# Mutating a minibinder against a phosphotransferase IIB subunit

The target is the lactose/cellobiose-specific IIB subunit of a phosphotransferase system from Halanaerobiales.

Target sequence: MKILLVCNAGMSTSLLVEKMKEAAENRELDILINAVSCGKFEDSFEEYDVVLLGPQIKYKEKSMRKIAEAKGTALDVVDSAAYGMVDGEKALDQAIQLVKQ

Starting binder sequence: GSSPWWYLATFYYDEEEKTIWLLAEGRGVIEEKVDETVSPDEAEKIVKKLIEEAERKGFKEIARDLRKVLEGVREVKRVGKAEPIHIYYYRKKQ

Modelled complex:
């Protein structure tokens, strides 16, 4: 499974990606997790099964969802409290649930 | 500090809708979550309240960053546009 995180800035995104990778490793899941800035979203998202948006760019959700879903890619916004406390387990769970539907 | 505190905030002006989206949430800084799409006038009232609370609780750098948000709201009212502003602190004492 391939997860793409899209955010406004790299610092908190990098730490969340690390925590999500740790959660995937602890569960022995074969999951690729990468992050890009908003400007790279359109060029990147098709390689992934699911897109998670950082809460600070929630205002882009509708436009990005339209683009992603037109290609069959699931998209959701990370819960702001989970993002703020860097909850990799919750973010990973959110992505997995989107793929399973 | 040693406490597990964090603060996350965003200011975004939607030029088409002429509305401001404010996100502000944290542990140890804000008593309630702010996640509202409002007029520039209402946004100014909300941001002033957030500044006062951050100052009262001793978070001087967060208050300073929120004053930049207030400038953004006032810029919207003056010229009808402003760049987004994002604030994030994690475990840093202010």
């Amino acid at each position: 499974m391939k997860i793409l995180l899209v955010c406004n800035a790299g610092m908190s995104t990098s730490l969340l990606v690390e925590k999500m990778k740790e959660a995937a490793e602890n569960r022995e899941l074969d999951i690729l997790i990468n992050a890009v800035s908003c400007g790279k979203f359109e060029d990147s998202f098709e390689e992934y099964d699911v897109v998670l948006l950082g809460p600070q760019i929630k205002y882009k959700e509708k436009s990005m969802r339209k683009i992603a879903e037109a290609k069959g890619t699931a998209l959701d916004v990370v819960d702001s409290a989970a993002y703020g406390m860097v909850d990799g387990e919750k973010a990973l769970d959110q992505a997995i649930q989107l793929v399973k539907q | 500090g040693s406490s597990p505190w964090w603060y996350l905030a965003t200011f975004y002006y939607d030029e088409e809708e002429k509305t401001i989206w404010l996100l502000a949430e944290g542990r140890g800084v804000i008593e309630e979550k702010v996640d509202e799409t409002v007029s520039p006038d209402e946004a100014e009232k909300i941001v002033k309240k957030l500044i006062e609370e951050a100052e009262r609780k001793g978070f001087k750098e967060i208050a300073r960053d929120l004053r930049k948000v207030l400038e953004g709201v006032r810029e919207v009212k003056r010229v009808g546009k402003a760049e987004p502003i994002h604030i994030y602190y994690y475990r840093k004492k202010q």

Nothing here is measured in a lab: every structure and every outcome is a computed prediction.

1. What happens when the binder takes p.Thr10Tyr, p.Tyr12Ser and p.Asp35Trp together? Predicted affinity decreases sharply, and the mutant has no reliable placement on the target. In the starting design, which is the current lead, Thr10 hydrogen-bonds to the target's Gln56, Tyr12 rests on its Tyr59, and Asp35 forms a salt bridge with its Lys58. Removing a ring and a charge while adding bulk could disrupt any of these.

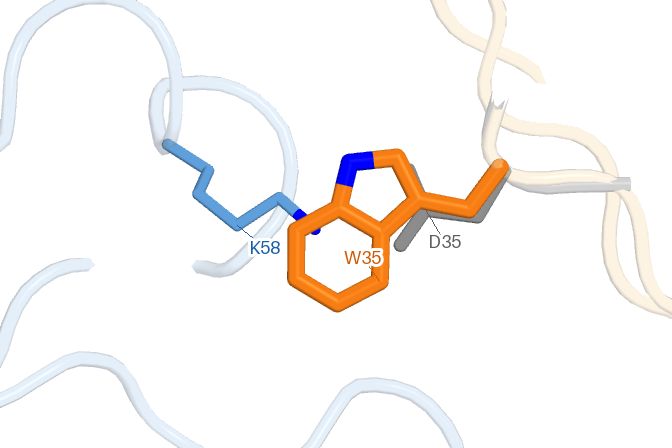
The binder's p.Asp35Trp near target Lys58, overlaid on the earlier pose, with the old side chain gray, the new one orange and target residues blue. Throughout, dashed lines are the polar contacts of just the one model drawn; the text goes by what most predictions agree on, which may be fewer bonds.

2. How does the binder fare with p.Trp6Glu and p.Pro84Met? It is predicted to bind far worse, and its pose becomes uncertain. Trp6, on the first strand, covers the target's Ala81, Gly84 and Met85, whereas the loop residue Pro84 only grazes target Tyr59. A charged glutamate seems a poor match for that nonpolar patch, though losing the proline may also loosen the loop.

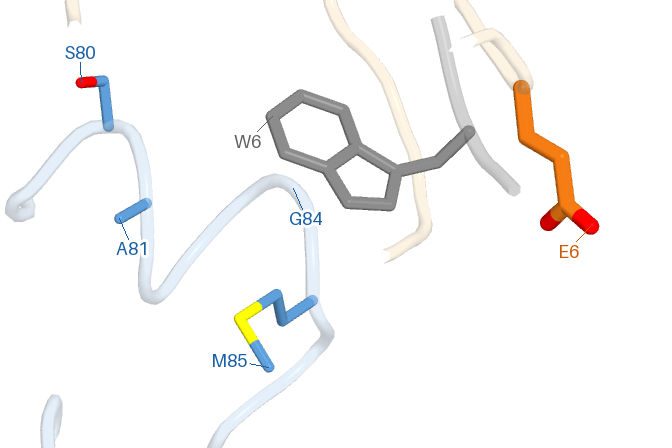
The binder's p.Trp6Glu beside target Ser80, Ala81, Gly84 and Met85.

3. What do p.Ala9Gln and p.Tyr12Leu do? They bring a large decrease in predicted affinity and leave no dependable pose. Ala9 makes a backbone hydrogen bond to target Gln56, which a longer side chain might disturb indirectly. Leucine at position 12 is hydrophobic but lacks the flat ring that lies against target Tyr59.

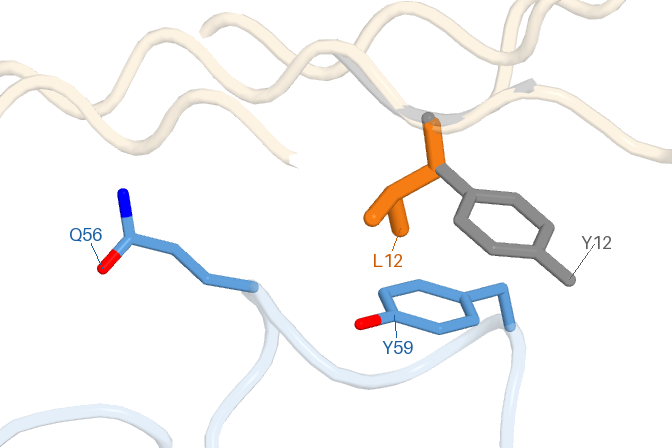
The binder's p.Tyr12Leu, overlaid on the earlier pose, with target Gln56 and Tyr59.

4. Where do p.Trp21Ile and p.Pro84Leu take the design? The mutant is predicted to bind much worse and cannot be placed with confidence. From the second strand, Trp21 spans the target's Gln56, Lys58 and Tyr59, a surface that a short, branched isoleucine probably cannot cover. The binder's Pro84 is replaced again, so its loss may share the blame.

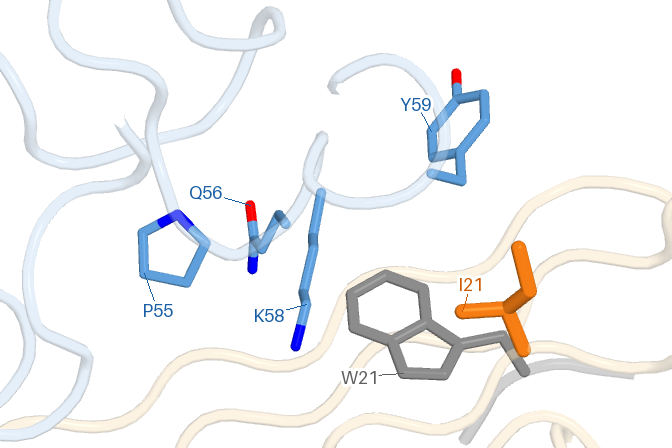
The binder's p.Trp21Ile facing target Pro55, Gln56, Lys58 and Tyr59.

5. How does the first strand respond to p.Leu8Phe and p.Ala9Ile? Predicted affinity decreases steeply, with no settled binding position. Leu8 sits against the target's Gln56, Ser80 and Tyr83, right beside Ala9 and its backbone bond to Gln56. Enlarging both neighbours may crowd a strand that has to approach the target closely.

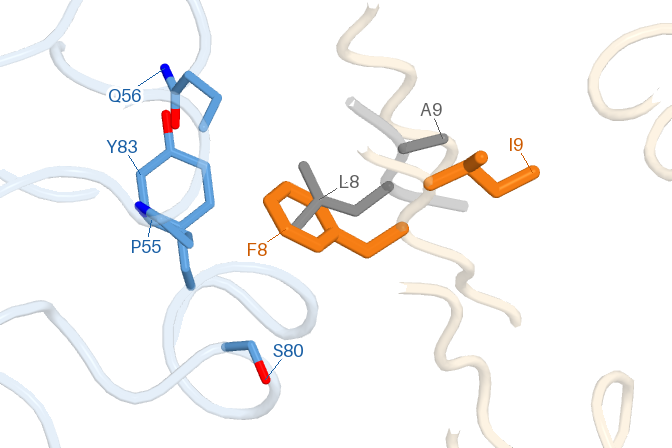
The binder's p.Leu8Phe and p.Ala9Ile among target Pro55, Gln56, Ser80 and Tyr83.

6. What comes of p.Tyr12Phe, p.Glu25Ala and p.Tyr90His? This combination is predicted to bind far worse, and no trustworthy pose emerges. Phe12 keeps the ring that meets target Tyr59 but drops the hydroxyl. Alanine cannot make Glu25's hydrogen bond to target Ser80, and histidine offers less nonpolar surface than Tyr90 lays on target Met85 and Val86. These modest losses may add up.

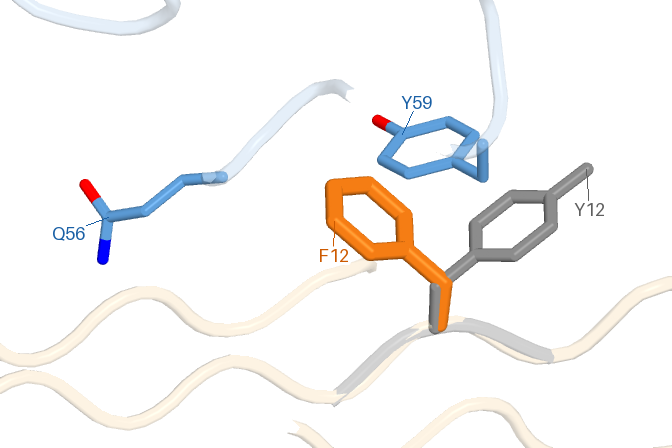
The binder's p.Tyr12Phe, overlaid on the earlier pose, near target Gln56 and Tyr59.

7. What is the effect of p.Glu25Val with p.Tyr90Arg? Predicted affinity increases, making this mutant the current lead. The contacts do not explain why. Val25 merely brushes target Ser80 where glutamate made a hydrogen bond, and Arg90 keeps target Val86 but lets go of Met85. The binder's Thr10 and Lys33 also lose hydrogen bonds to target Gln56 and Ser80, respectively. Losing Glu25's bond therefore seems insufficient to explain mutant 6.

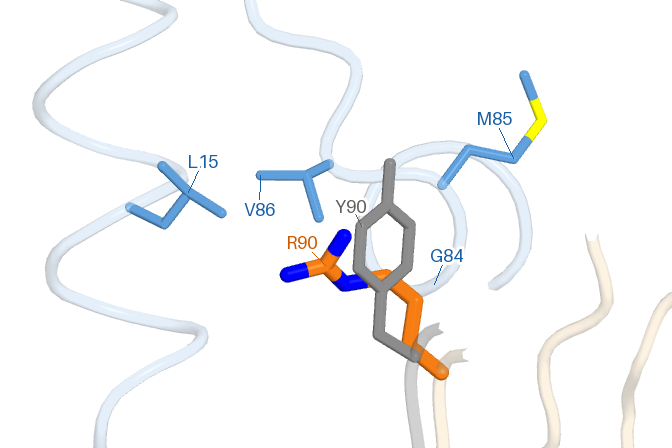
The binder's p.Tyr90Arg with target Leu15, Gly84, Met85 and Val86.

8. How do p.Trp21Ile and p.Leu23Gln affect the second strand's grip? The binder is predicted to bind much worse, and its placement is unreliable. In the current lead, Trp21 lies on target Lys58 and Tyr59, and Leu23 on target Pro55. Polar glutamine is a less natural partner for a proline ring. Ile21 has now appeared in two poor mutants with different companions, which casts suspicion on it.

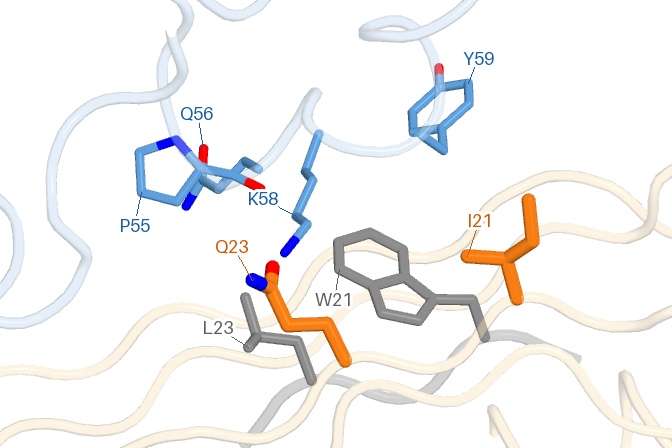
The binder's p.Trp21Ile and p.Leu23Gln opposite target Pro55, Gln56, Lys58 and Tyr59.

9. What follows from p.Trp21Phe and p.Gly72Ala? The pair is predicted to bind better and is carried forward. Phe21 stays on target Tyr59 and releases Lys58, while the binder's Asp35 now nestles against that lysine and Thr10 regains its packing on target Gln56. A smaller ring may let these neighbours settle. Ala72 has no steady target contact, but alanine favors helices more than glycine does, so it could help by steadying the binder's second helix.

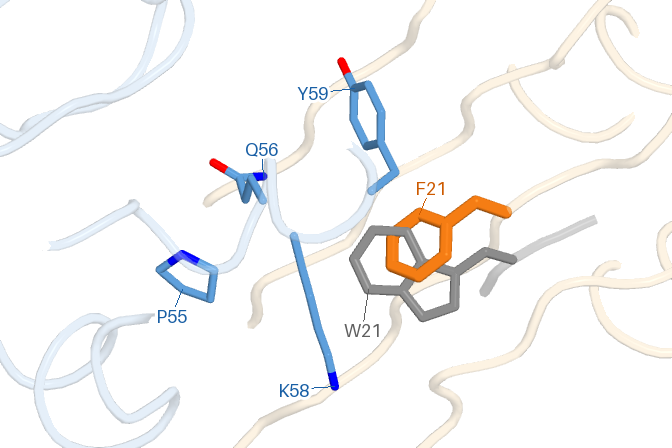
The binder's p.Trp21Phe alongside target Pro55, Gln56, Lys58 and Tyr59.

10. What if the current lead receives p.Phe21Leu and p.Asp35Thr? A large decrease in predicted affinity follows, and the pose is no longer well defined. Leucine removes the aromatic ring from target Tyr59, and neutral threonine cannot replace the salt bridge to target Lys58. With the isoleucine mutants, this suggests that position 21 needs a ring, although the lost charge could be enough here.

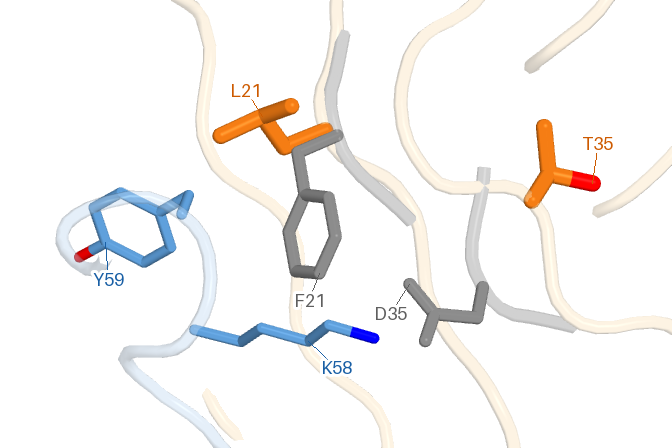
The binder's p.Phe21Leu and p.Asp35Thr, overlaid on the earlier pose, by target Lys58 and Tyr59.

11. What do p.Trp5Tyr, p.Trp6Phe and p.Lys18Gly amount to? Predicted affinity stays about level, so the current lead stands. Binder positions 5 and 18 make no lasting contact with the target before or after. Phe6 no longer reaches target Ser80 but still covers Ala81, Gly84 and Met85, so a single ring appears sufficient for this patch.

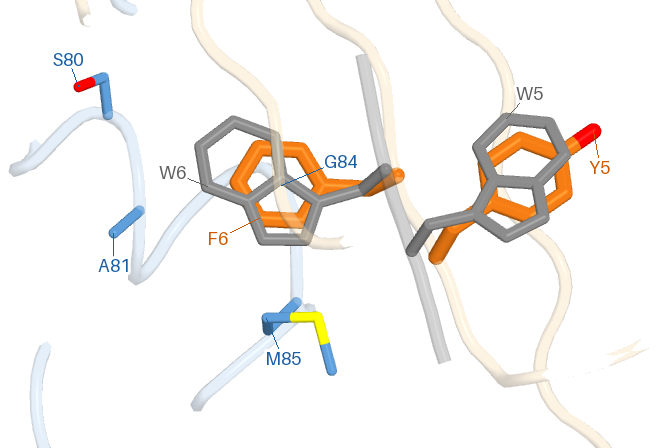
The binder's p.Trp6Phe and p.Trp5Tyr, shown with target Ser80, Ala81, Gly84 and Met85.

12. And if p.Trp6Phe comes with p.Ser3Pro and p.His86Phe? This mutant is predicted to bind better and becomes the current lead. Phe6 covers the same patch as in mutant 11, which points to the other two mutations as likelier sources of the gain. Phe86 keeps histidine's contacts with target Asn8 and Gln56, using a less polar ring. Pro3 has no steady contact but may stiffen the N-terminal loop, where the binder's Pro4 now meets target Met85. Meanwhile, its Leu8 loses touch with target Tyr83.

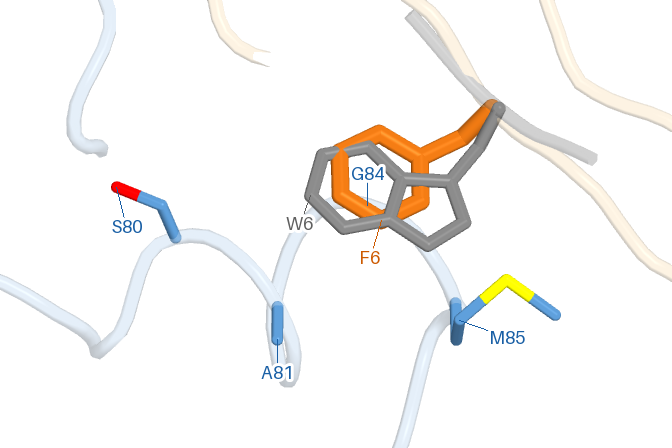
The binder's p.Trp6Phe next to target Ser80, Ala81, Gly84 and Met85.

13. How does the design respond to p.Val25His and p.Glu36Lys? Its predicted affinity increases, and both mutations are kept. By this stage Val25 rests on target Ser80, and His25 adds a hydrogen bond to it and reaches Ala81, much as the original glutamate did. Histidine may suit this spot by supplying a polar group with little charge. The binder's Phe21 also gains contact with target Lys58, and its Tyr88 with target Tyr83. Lys36 stays clear of the target, though its charge reversal could contribute.

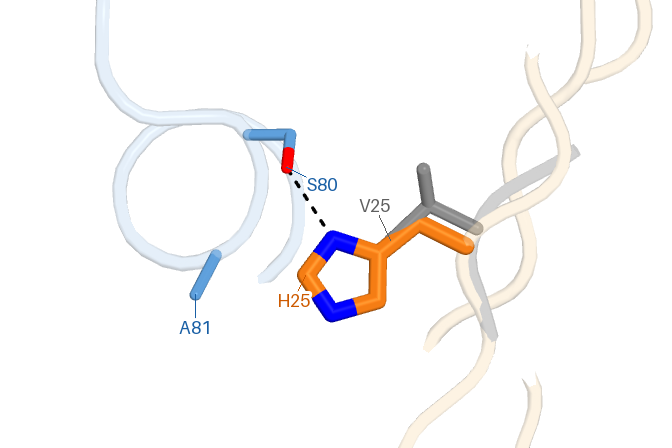
The binder's p.Val25His with target Ser80 and Ala81.

14. What results from p.Phe6Gly and p.Tyr12Phe? The mutant is predicted to bind far worse and finds no convincing pose. Glycine leaves no side chain to cover the target's Ala81, Gly84 and Met85, and may weaken the strand. That looks more damaging than trimming a hydroxyl beside target Tyr59, but Phe12 also occurs in mutant 6 and cannot be cleared.

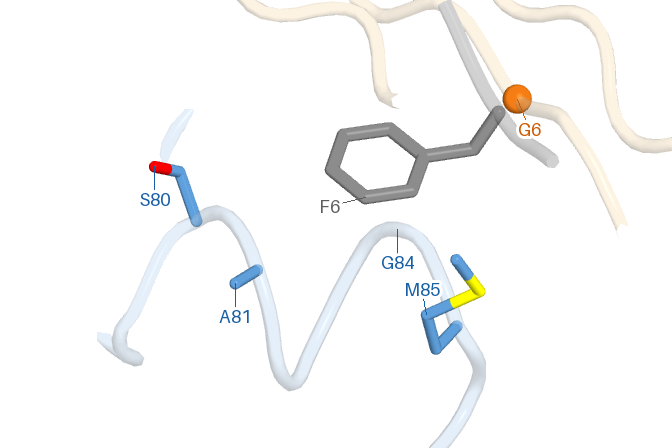
The binder's p.Phe6Gly, overlaid on the earlier pose, at target Ser80, Ala81, Gly84 and Met85.

15. What difference do p.Ala9Val and p.Asp35Glu make? Predicted affinity decreases greatly, even though the complex can still be modelled. Val9 retains the backbone bond to target Gln56, and Glu35 retains the salt bridge and packing with target Lys58. Nearby, the binder's Thr10 trades its bond to the backbone of Gln56 for another to the same residue and leaves target Tyr59. The binder's Trp5 and Leu23 even gain contacts. The larger side chains may shift the fit, but the contacts hardly account for so large a drop.

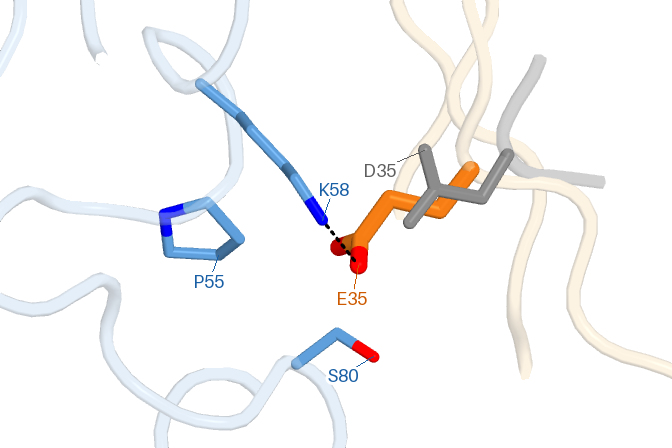
The binder's p.Asp35Glu near target Pro55, Lys58 and Ser80.

16. How do p.Phe6Leu, p.Tyr88Leu and p.Arg90Thr turn out? Together they are predicted to bind much worse, with no credible pose. On the fourth strand, Tyr88 lies against the target's Ser12, Tyr83 and Gly84 and hydrogen-bonds to the backbone of the last two, which a leucine side chain cannot do. Leu6 removes the other ring from target Gly84, and Thr90 may be too short to reach target Val86.

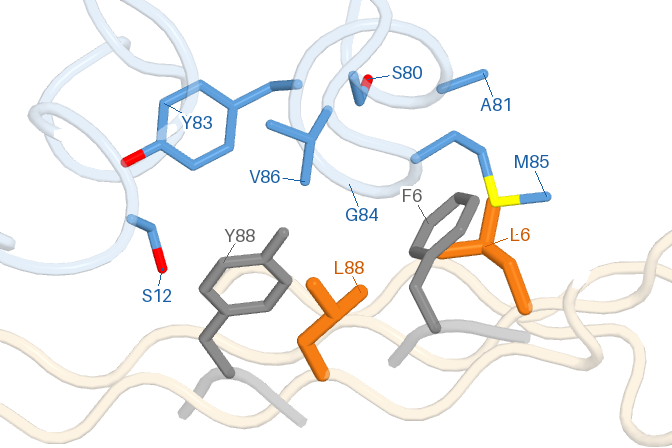
The binder's p.Phe6Leu and p.Tyr88Leu with target Ser12, Ser80, Ala81, Tyr83, Gly84, Met85 and Val86.

17. What happens with p.Phe6Gln and p.Phe86Ile? There is a steep decrease in predicted affinity, and the binder's position is left in doubt. Glutamine puts a polar amide where Phe6 covers the target's Ala81, Gly84 and Met85. Isoleucine replaces a ring that now spans target Asn8, Gln56 and Tyr59. Both sites plausibly prefer a flat side chain, though this mutant cannot separate them.

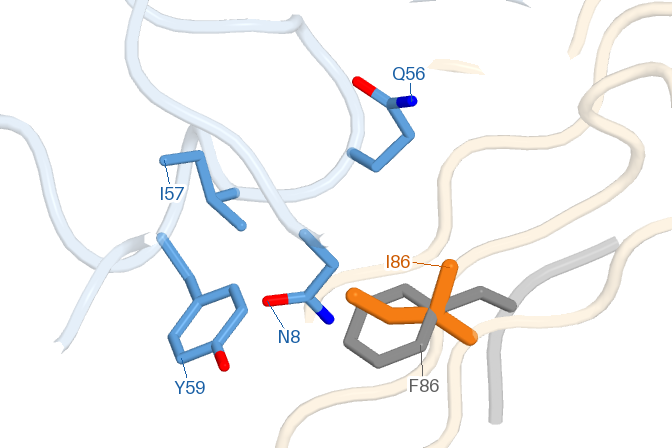
The binder's p.Phe86Ile beside target Asn8, Gln56, Ile57 and Tyr59.

The best design overall is mutant 13, which has a confidently modelled interface and is predicted to bind far better than the start. It carries p.Ser3Pro, p.Trp6Phe, p.Trp21Phe, p.Glu25His, p.Glu36Lys, p.Gly72Ala, p.His86Phe and p.Tyr90Arg.

Final binder sequence: GSPPWFYLATFYYDEEEKTIFLLAHGRGVIEEKVDKTVSPDEAEKIVKKLIEEAERKGFKEIARDLRKVLEAVREVKRVGKAEPIFIYYRRKKQ

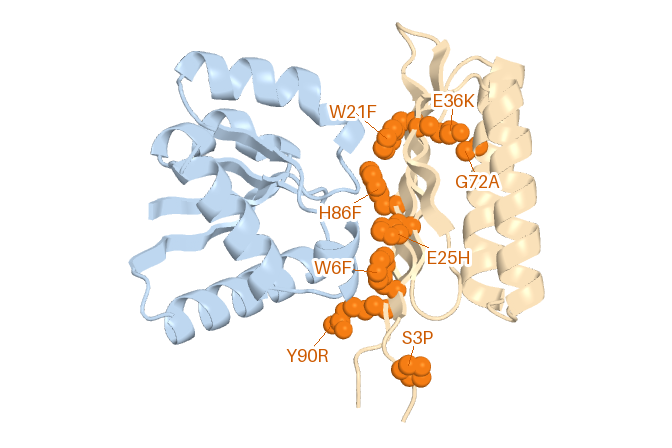
The whole final complex, with the target pale blue, the binder pale orange and side chains that differ from the start as orange spheres.

Since no mutation is tested alone, this target's preferences are inferred from patterns. Around its Gln56, Lys58 and Tyr59, the predictions favor binder strands that approach closely, with hydrogen bonds from Ala9, Thr10 and Ile87 to Gln56. They favor rings at binder positions 12, 21 and 86 against Tyr59, Leu23 on target Pro55, and the short, acidic Asp35 paired with Lys58.

Along the target's stretch from Ser80 to Val86, they favor an aromatic residue at binder position 6 over the nonpolar patch, Tyr88 bonding to the target backbone, His25 bonding to Ser80, and the long Arg90 reaching Val86. Swapping one ring for another can work at binder positions 6, 21 and 86. The predictions argue against replacing those rings with aliphatic or flexible polar side chains, enlarging Ala9, or changing Tyr12 or Asp35, even conservatively.